The binder covers a mostly helical surface of the competence protein ComFB from Gemmatimonadota, possibly represented here by a single domain. This surface comprises a long helix bearing both hydrophobic and charged side chains, together with the end of a neighbouring helix and the loop that follows it. All structures and outcomes described here come from computation, and none has been measured experimentally.

Target sequence: MKNVIELIVVQEYERLLPAVSDFCGCDLCREDVLVYALNRLTPQYVTQPTGEILTGVAMQGDQAHADVAVVLLDGFRRVRANPRPGHESRK

Starting binder, a minibinder of 86 residues: NPELRRLRTIVRAIELLAEISPDPSVASFLPKLRRILRSLRSPRMRRRLLRAVDEAIARMEDESAAEFLRIRRRSLERAIRRLENQ

The two are predicted to dock like this:
């Protein structure tokens, strides 16, 4: 059982990460951005996410991609401004 | 109108990217986007939006940000076409 939205959010996080200034990208900050985004998106559970499902059906809509981008970018902004204690920059 | 809501969401995503981008050429683009967002019912402003995004893509040095904008540009064009064909 897999939430397809989680997979797509992780993929979009990785695509956006290089475009965000002054963001450390460590594991703690990554977790905080992903949790922020996932808690603001409606989950879509499937029994077996296949390559066809991941590429063709669930997130090919312009609206769905825009929704994911908005919550991720807002998460980057918030975590960048107030990172969790103990975070560390990764190179 | 669902297509208008879609346009507003796409513009919001672009706005957020522009807020976090280190590219200084984006700074003058952000106030323009905010004004356009208020007037997306206007066909003139929707055409102005497409031109502004194309201008931003041409000036961006950050390839990840430019690729994000290219994807959104296609989404904007499709949403505008559907809205204006009704």
């Amino acid at each position: 059982m897999k939430n397809v939205i989680e997979l797509i959010v992780v993929q979009e996080y990785e695509r956006l990460l290089p475009a965000v200034s002054d963001f450390c990208g460590c594991d703690l900050c990554r977790e905080d951005v992903l949790v922020y985004a996932l808690n603001r998106l409606t989950p879509q559970y499937v029994t077996q996410p296949t390559g066809e499902i991941l590429t063709g059906v669930a997130m090919q809509g312009d609206q769905a991609h825009a929704d994911v981008a908005v919550v991720l970018l807002d998460g980057f902004r918030r975590v960048r401004a107030n990172p969790r204690p103990g975070h560390e920059s990764r190179k | 109108n669902p297509e208008l809501r879609r346009l507003r969401t796409i513009v919001r995503a672009i706005e957020l990217l522009a807020e976090i981008s280190p590219d200084p050429s984006v700074a003058s683009f952000l106030p323009k986007l905010r004004r356009i967002l208020r007037s997306l019912r206007s066909p003139r402003m929707r055409r102005r939006l497409l031109r502004a995004v194309d201008e931003a893509i041409a000036r961006m040095e950050d390839e990840s940000a430019a690729e994000f904008l290219r994807i959104r540009r296609r989404s904007l064009e499709r949403a505008i076409r559907r809205l204006e064909n009704q």

The binder's first helix runs along the target from Q63 past V70 and L73 to R80, ending near the target's loop residues V20 and S21. Its fourth helix faces the target's R15, L16, P18, A19 and D62. Each candidate is made from, and compared with, the best design so far, called the reference.

The first candidate, R6A, shortens an arginine in the binder's first helix that rests against the target's Q63. The predicted interaction with the target benefits, and this candidate becomes the reference. The alanine only grazes Q63, so no added contact accounts for the gain. A long, flexible, charged side chain may cost more to hold here than it returns.

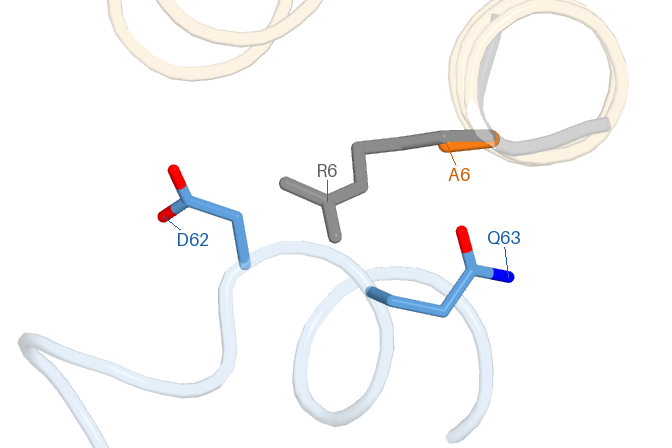
R6A beside the target's D62 and Q63, with the old side chain in gray, the new one in orange and target residues in blue. Here and below, any dashes link polar atoms that lie close in one sampled model; a bond that most other predictions lack is treated as absent in the text.

L16M replaces a binder leucine that lies on the target's V70 and L73. The variant is predicted to be a weaker binder than the reference and is set aside. Methionine keeps both contacts and reaches the target's D74, but the backbone hydrogen bonding between binder I20 and target S21 is lost. The longer side chain may shift the end of the helix away from the loop.

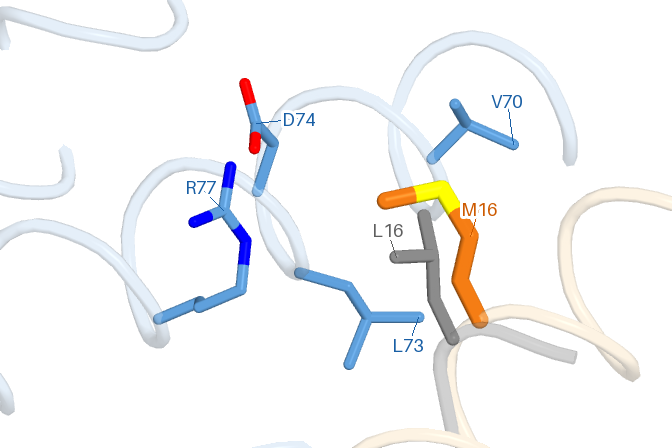
L16M with the target's V70, L73, D74 and R77.

I20Y alters that helix end, where the binder's isoleucine nestles among the target's V20, L73, R77 and R80 and its backbone bonds to S21. In this variant the modelled interaction is greatly weakened, and the mutation is discarded. No reliable bound arrangement emerges, so the tyrosine's contacts cannot be described. Its large ring and hydroxyl probably do not fit a site that accommodates an aliphatic side chain.

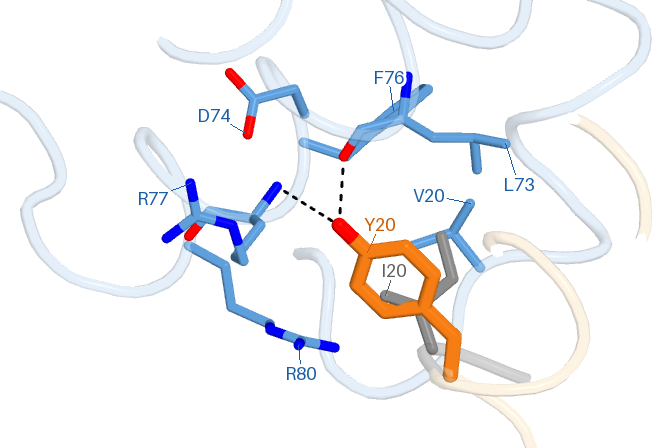
I20Y with the target's V20, L73, D74, F76, R77 and R80.

In the binder loop just beyond, P22G removes a proline that leans on the target's S21. The computed interaction benefits, and the mutation joins R6A in the reference. Glycine hardly touches S21. Its backbone is much freer than that of proline, however, which may let the preceding helix end settle more comfortably against the target's loop.

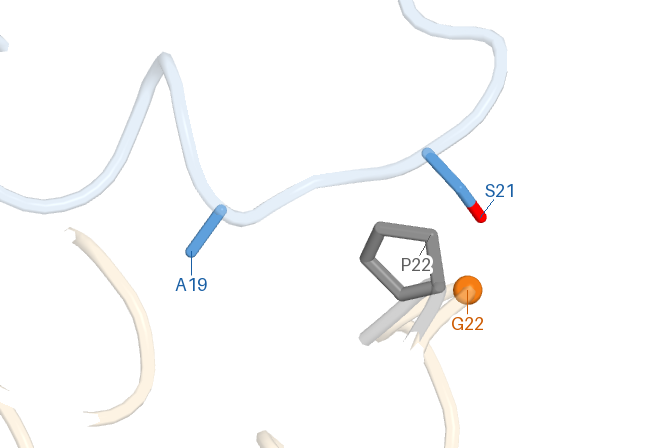
P22G with the target's A19 and S21.

T9S/R12L changes two residues of the first helix. T9 hydrogen-bonds to the target's Q63 and contacts A66, while R12 lies on V70, close to the like charge of the target's R77. This variant is expected to bind far more weakly than the reference and is dropped. The serine bonds to the target's D67 instead, giving up both of threonine's contacts, while the leucine stays on V70 and binder A6 moves against Q63. Losing threonine's methyl group and its hold on Q63 could be costly, although the two mutations are not separated here.

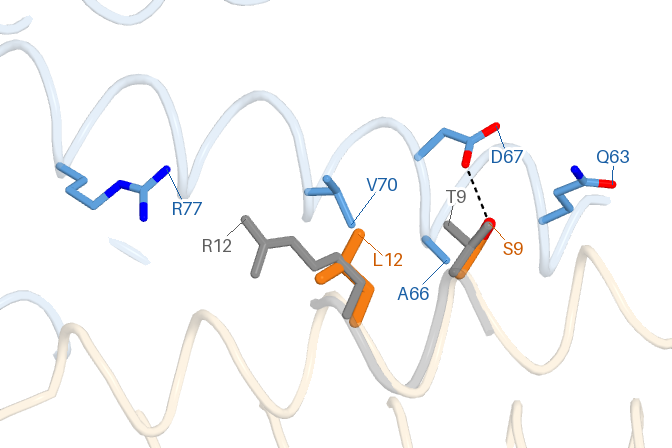
T9S/R12L with the target's Q63, A66, D67, V70 and R77.

On the binder's fourth helix, F68M replaces a phenylalanine that touches the target's L16, A69 and L73. The predicted interaction is strengthened, and F68M is carried forward. Methionine lies against the target's R15 and L16, leaving A69 and L73. The first helix adjusts too: A6 contacts the target's Q63, T9 contacts D67, and I20 exchanges its packing on R80 for F76. A flexible hydrophobic chain may allow both helices to seat better than a rigid ring does.

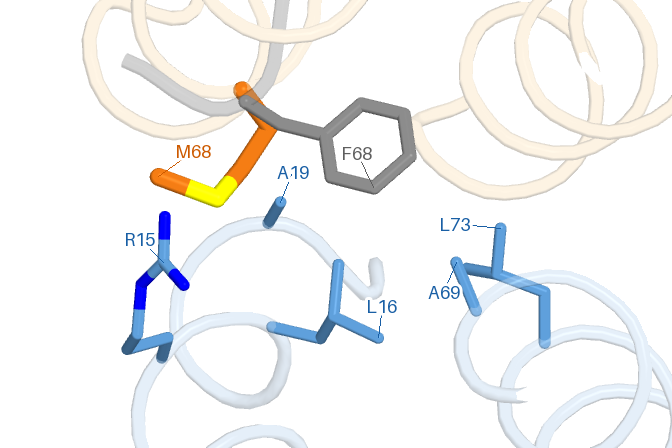
F68M with the target's R15, L16, A19, A69 and L73.

A13S adds a hydroxyl to a binder alanine that sits just within reach of the target's A69, V70 and L73. The modelled interaction suffers, so the alanine stays. Serine brushes the same residues and A66 but finds no hydrogen-bonding partner on the target. Placing an unsatisfied polar group in these nonpolar surroundings is the likely penalty.

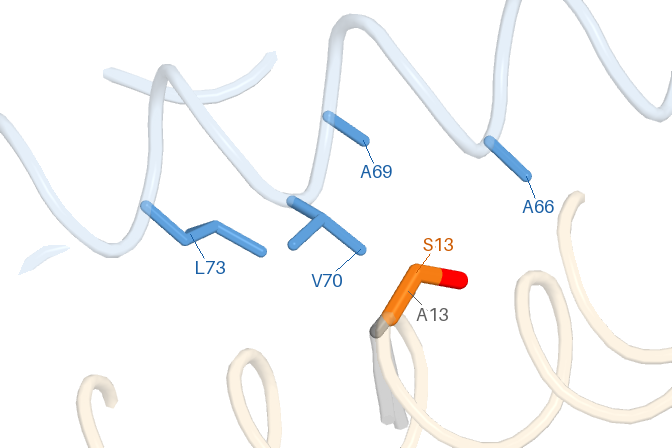
A13S with the target's A66, A69, V70 and L73.

A6V returns to binder position 6, where alanine now rests on the target's Q63. Predicted binding is about the same as for the reference, which is retained. Valine touches both D62 and Q63 of the target, and binder R82 also comes against D62. These additions bring no evident advantage, suggesting that either small, uncharged side chain serves here.

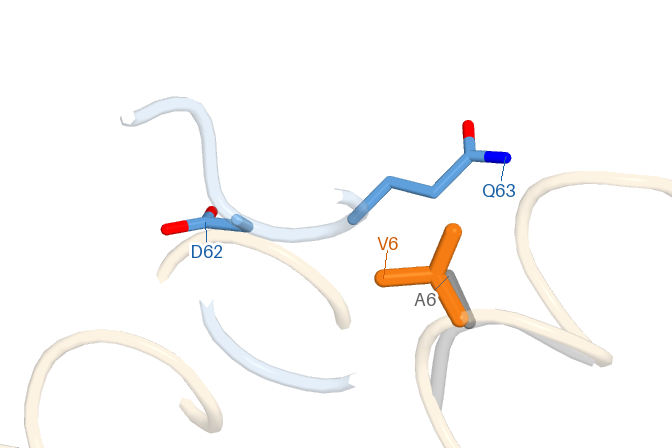
A6V with the target's D62 and Q63.

L17F/R72A alters both binder helices, replacing a leucine that contacts the target's L73 and an arginine that forms a salt bridge with the target's E12. The computed interaction is weakened, and neither mutation is kept. Phenylalanine spreads over the target's L16, A19 and L73, whereas the alanine makes no lasting contact. Binder R5 gains a contact with Q63, but I20 loses the target's F76, and a backbone hydrogen bond between binder S21 and target S21 disappears. Crowding by the ring, loss of the salt bridge, or both could be responsible.

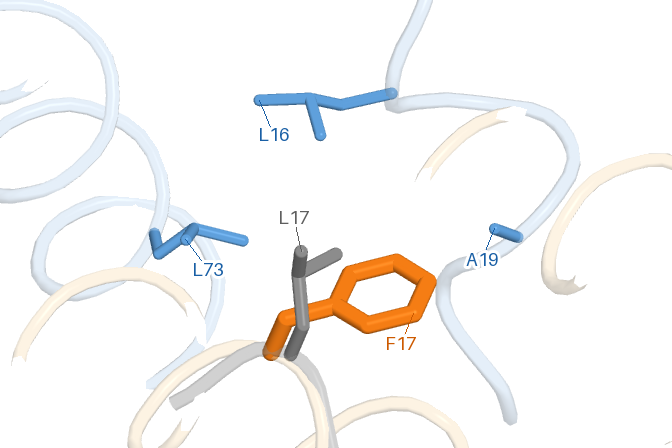
L17F with the target's L16, A19 and L73.

S64V changes a serine in the binder's fourth helix that sits against the target's P18 and A19. The predicted interaction suffers, and serine is retained. Valine touches the same residues, so the contacts do not explain the result. One possibility is that a β-branched side chain, which is less favourable in a helix, fits this position awkwardly.

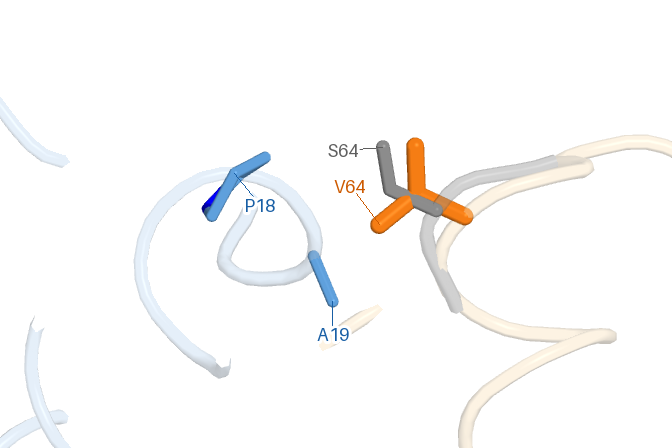
S64V with the target's P18 and A19.

I71H replaces a binder isoleucine that now only skims the target's R15. The variant is modelled as a weaker binder than the reference and is not pursued. Histidine both packs against R15 and hydrogen-bonds to it, so the contacts alone would suggest the opposite result. A hydrogen bond to an arginine that water can also satisfy may be too little to repay the loss of a hydrophobic side chain.

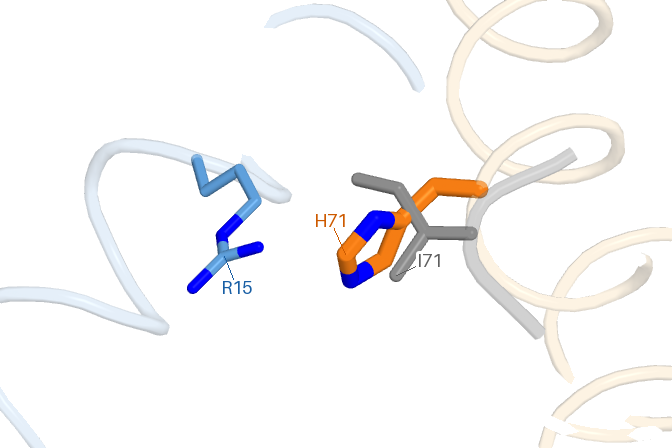
I71H with the target's R15.

The next candidate is I20L/A79V. Binder I20 contacts the target's V20, L73, F76 and R77, while A79, in the fourth helix, scarcely reaches the target's D62. The predicted interaction is strengthened, and both mutations enter the reference. Leucine gives up F76 but retains the other contacts and the backbone bonds to the target's S21 and R80, and valine packs against D62. Binder A6 and T9 gain hydrogen bonds to Q63, and binder L16 reaches R77. In exchange, T9 leaves D67, S75 no longer packs against D62, and binder E19 loses its salt bridge with R77. The first helix appears to seat better, but neither mutation can be credited alone.

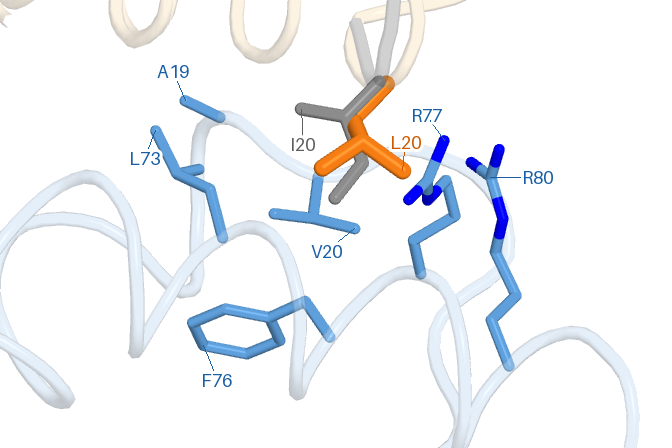
I20L with the target's A19, V20, L73, F76, R77 and R80.

S21H changes the binder serine that shares a backbone hydrogen bond with the target's own S21. The computed interaction is essentially unaffected, and the reference stands. Histidine preserves that bond and adds one to the backbone of the target's A19, while binder S64 and A65 lose contact with A19. The gain and the losses may simply cancel.

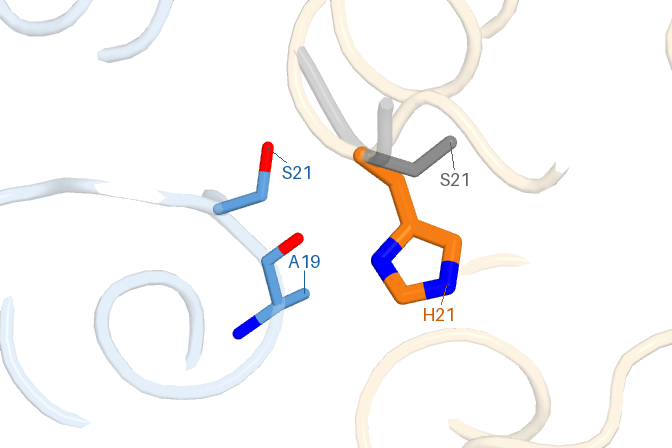
S21H with the target's A19 and S21.

R12M replaces the binder arginine that lies on the target's V70 near R77. The variant is no different from the reference in predicted binding, so arginine remains. Methionine keeps the V70 contact and removes the pairing of like charges, which therefore seems to cost little. The charge appears dispensable, casting some suspicion on T9S in the earlier T9S/R12L, though leucine need not behave like methionine.

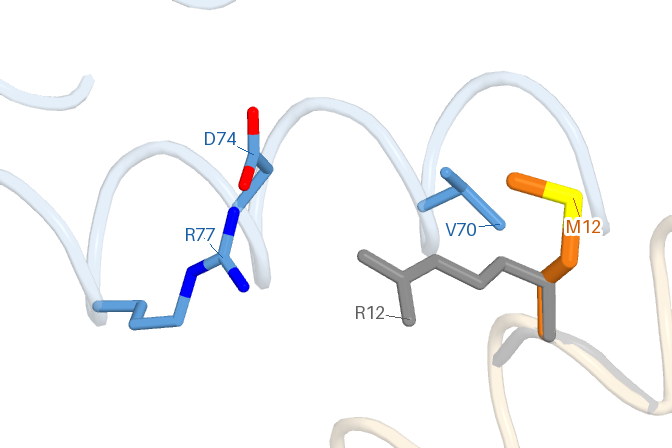
R12M with the target's V70, D74 and R77.

T9W/R78H replaces the binder threonine that engages the target's Q63 and A66, along with an arginine that lies against the target's D62 and forms a salt bridge with it. The modelled interaction is weakened, and the candidate is set aside. Tryptophan covers A66, D67 and V70 without bonding to Q63, and histidine has no persistent target contact. Binder A6 also loses its bond to Q63, and binder L16 and A65 lose R77 and A19 respectively, although R72 gains a salt bridge with the target's E12. The added surface probably fails to replace the polar anchors, but the share of each mutation is unknown.

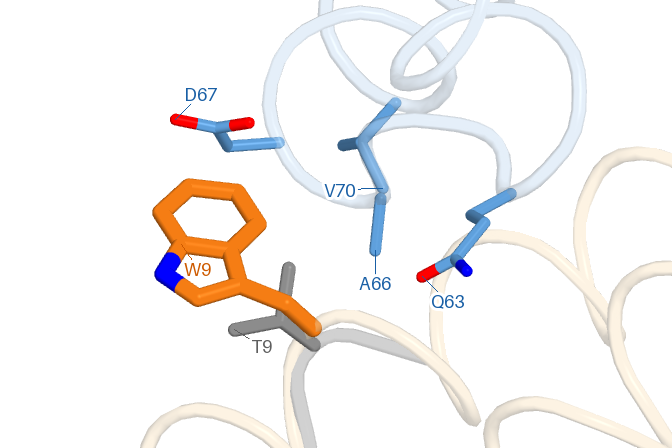
T9W with the target's Q63, A66, D67 and V70.

L20I/S75D restores isoleucine where the binder's leucine contacts the target's V20, L73 and R77, and replaces a serine that hydrogen-bonds to the target's D62. The predicted interaction suffers, and the reference is unchanged. Isoleucine keeps leucine's contacts and adds packing on R80, while the aspartate puts a negative charge beside D62 in place of the hydrogen bond. Binder R78 stops packing against D62, and A65 leaves A19. Charge repulsion is a plausible cause, though the return to isoleucine may contribute.

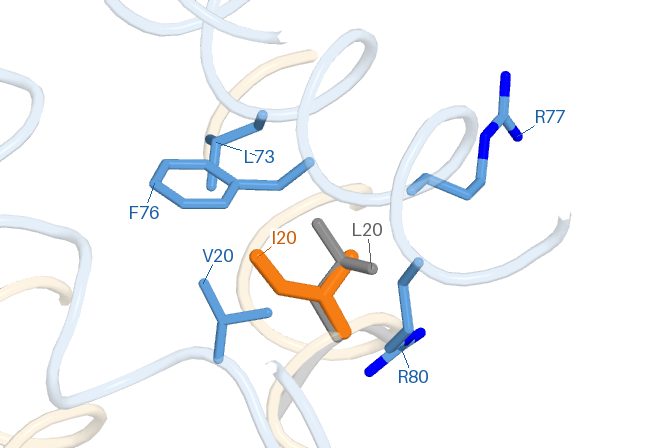
L20I with the target's V20, L73, F76, R77 and R80.

D62N neutralises the binder's own D62, a loop residue that lightly touches the target's P18 and A19. The variant is expected to bind about as well as the reference and is not adopted. Asparagine hydrogen-bonds to the backbone of A19, while the backbone bond between binder S21 and target S21 is lost. As with S21H, a new bond to A19 appears to be offset nearby.

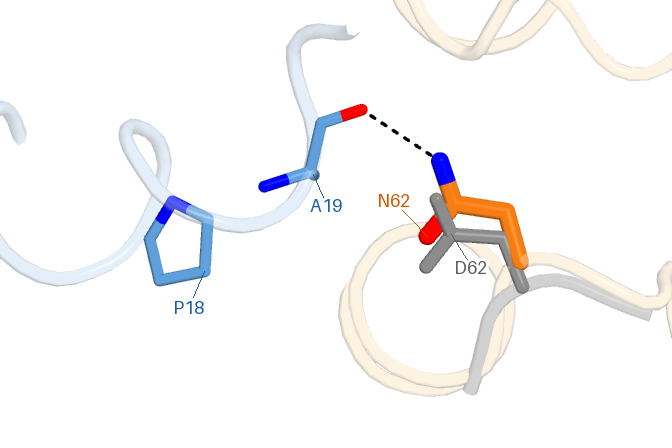
D62N with the target's P18 and A19.

R5L replaces an arginine near the start of the binder's first helix that rests on the target's Q63. The computed interaction is preserved, and the reference is kept. Leucine makes the same contact, which suggests that it does not depend on charge.

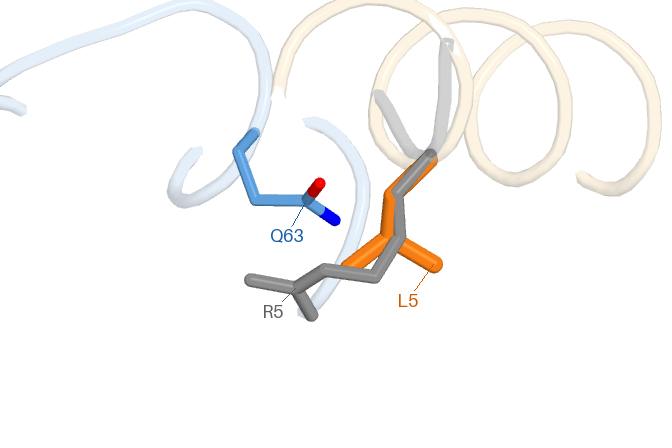
R5L with the target's Q63.

The best design overall is R6A/I20L/P22G/F68M/A79V. It is predicted to bind far better than the starting design, and its interface is modelled with confidence.

Final binder sequence: NPELRALRTIVRAIELLAELSGDPSVASFLPKLRRILRSLRSPRMRRRLLRAVDEAIARMEDESAAEMLRIRRRSLERVIRRLENQ

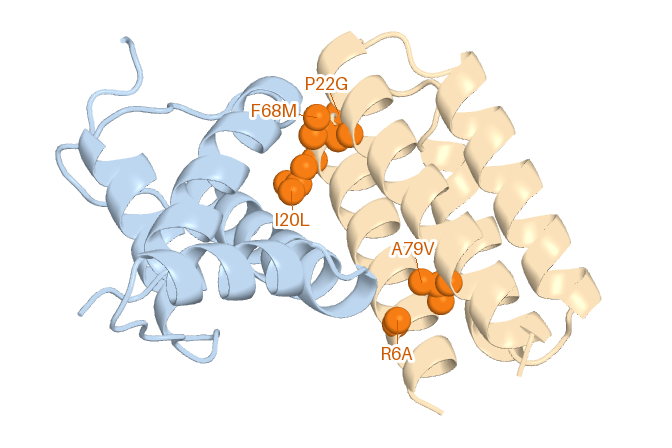
The final complex, with the target in pale blue, the binder in pale orange and the side chains that differ from the start as orange spheres.

The predictions favour a binder that covers the target's V20, V70 and L73 with aliphatic side chains of moderate size. Leucines at binder positions 16, 17 and 20 carry this centre, with alanine beside them at 13 and flexible methionine at 68 against the target's R15 and L16. Backbone hydrogen bonds to the target's S21 and R80 secure one end of the first helix, where glycine at 22 is preferred to proline. At the other end, the favoured design presents a small residue at 6 and threonine at 9 to the target's Q63, and surrounds the target's D62 with S75, R78, V79 and R82. Binder positions 5, 12, 21 and 62 tolerate the substitutions tried.

The predictions disfavour tyrosine at binder position 20 most clearly, and also methionine at 16, serine at 13, valine at 64 and histidine at 71. Evidence from paired mutations argues more tentatively against aromatic bulk at 9 or 17, serine at 9, removing the arginines at 72 and 78, and placing an acid opposite the target's D62. Throughout, a side chain that leaves the helices well seated is favoured over one that merely touches more of the target.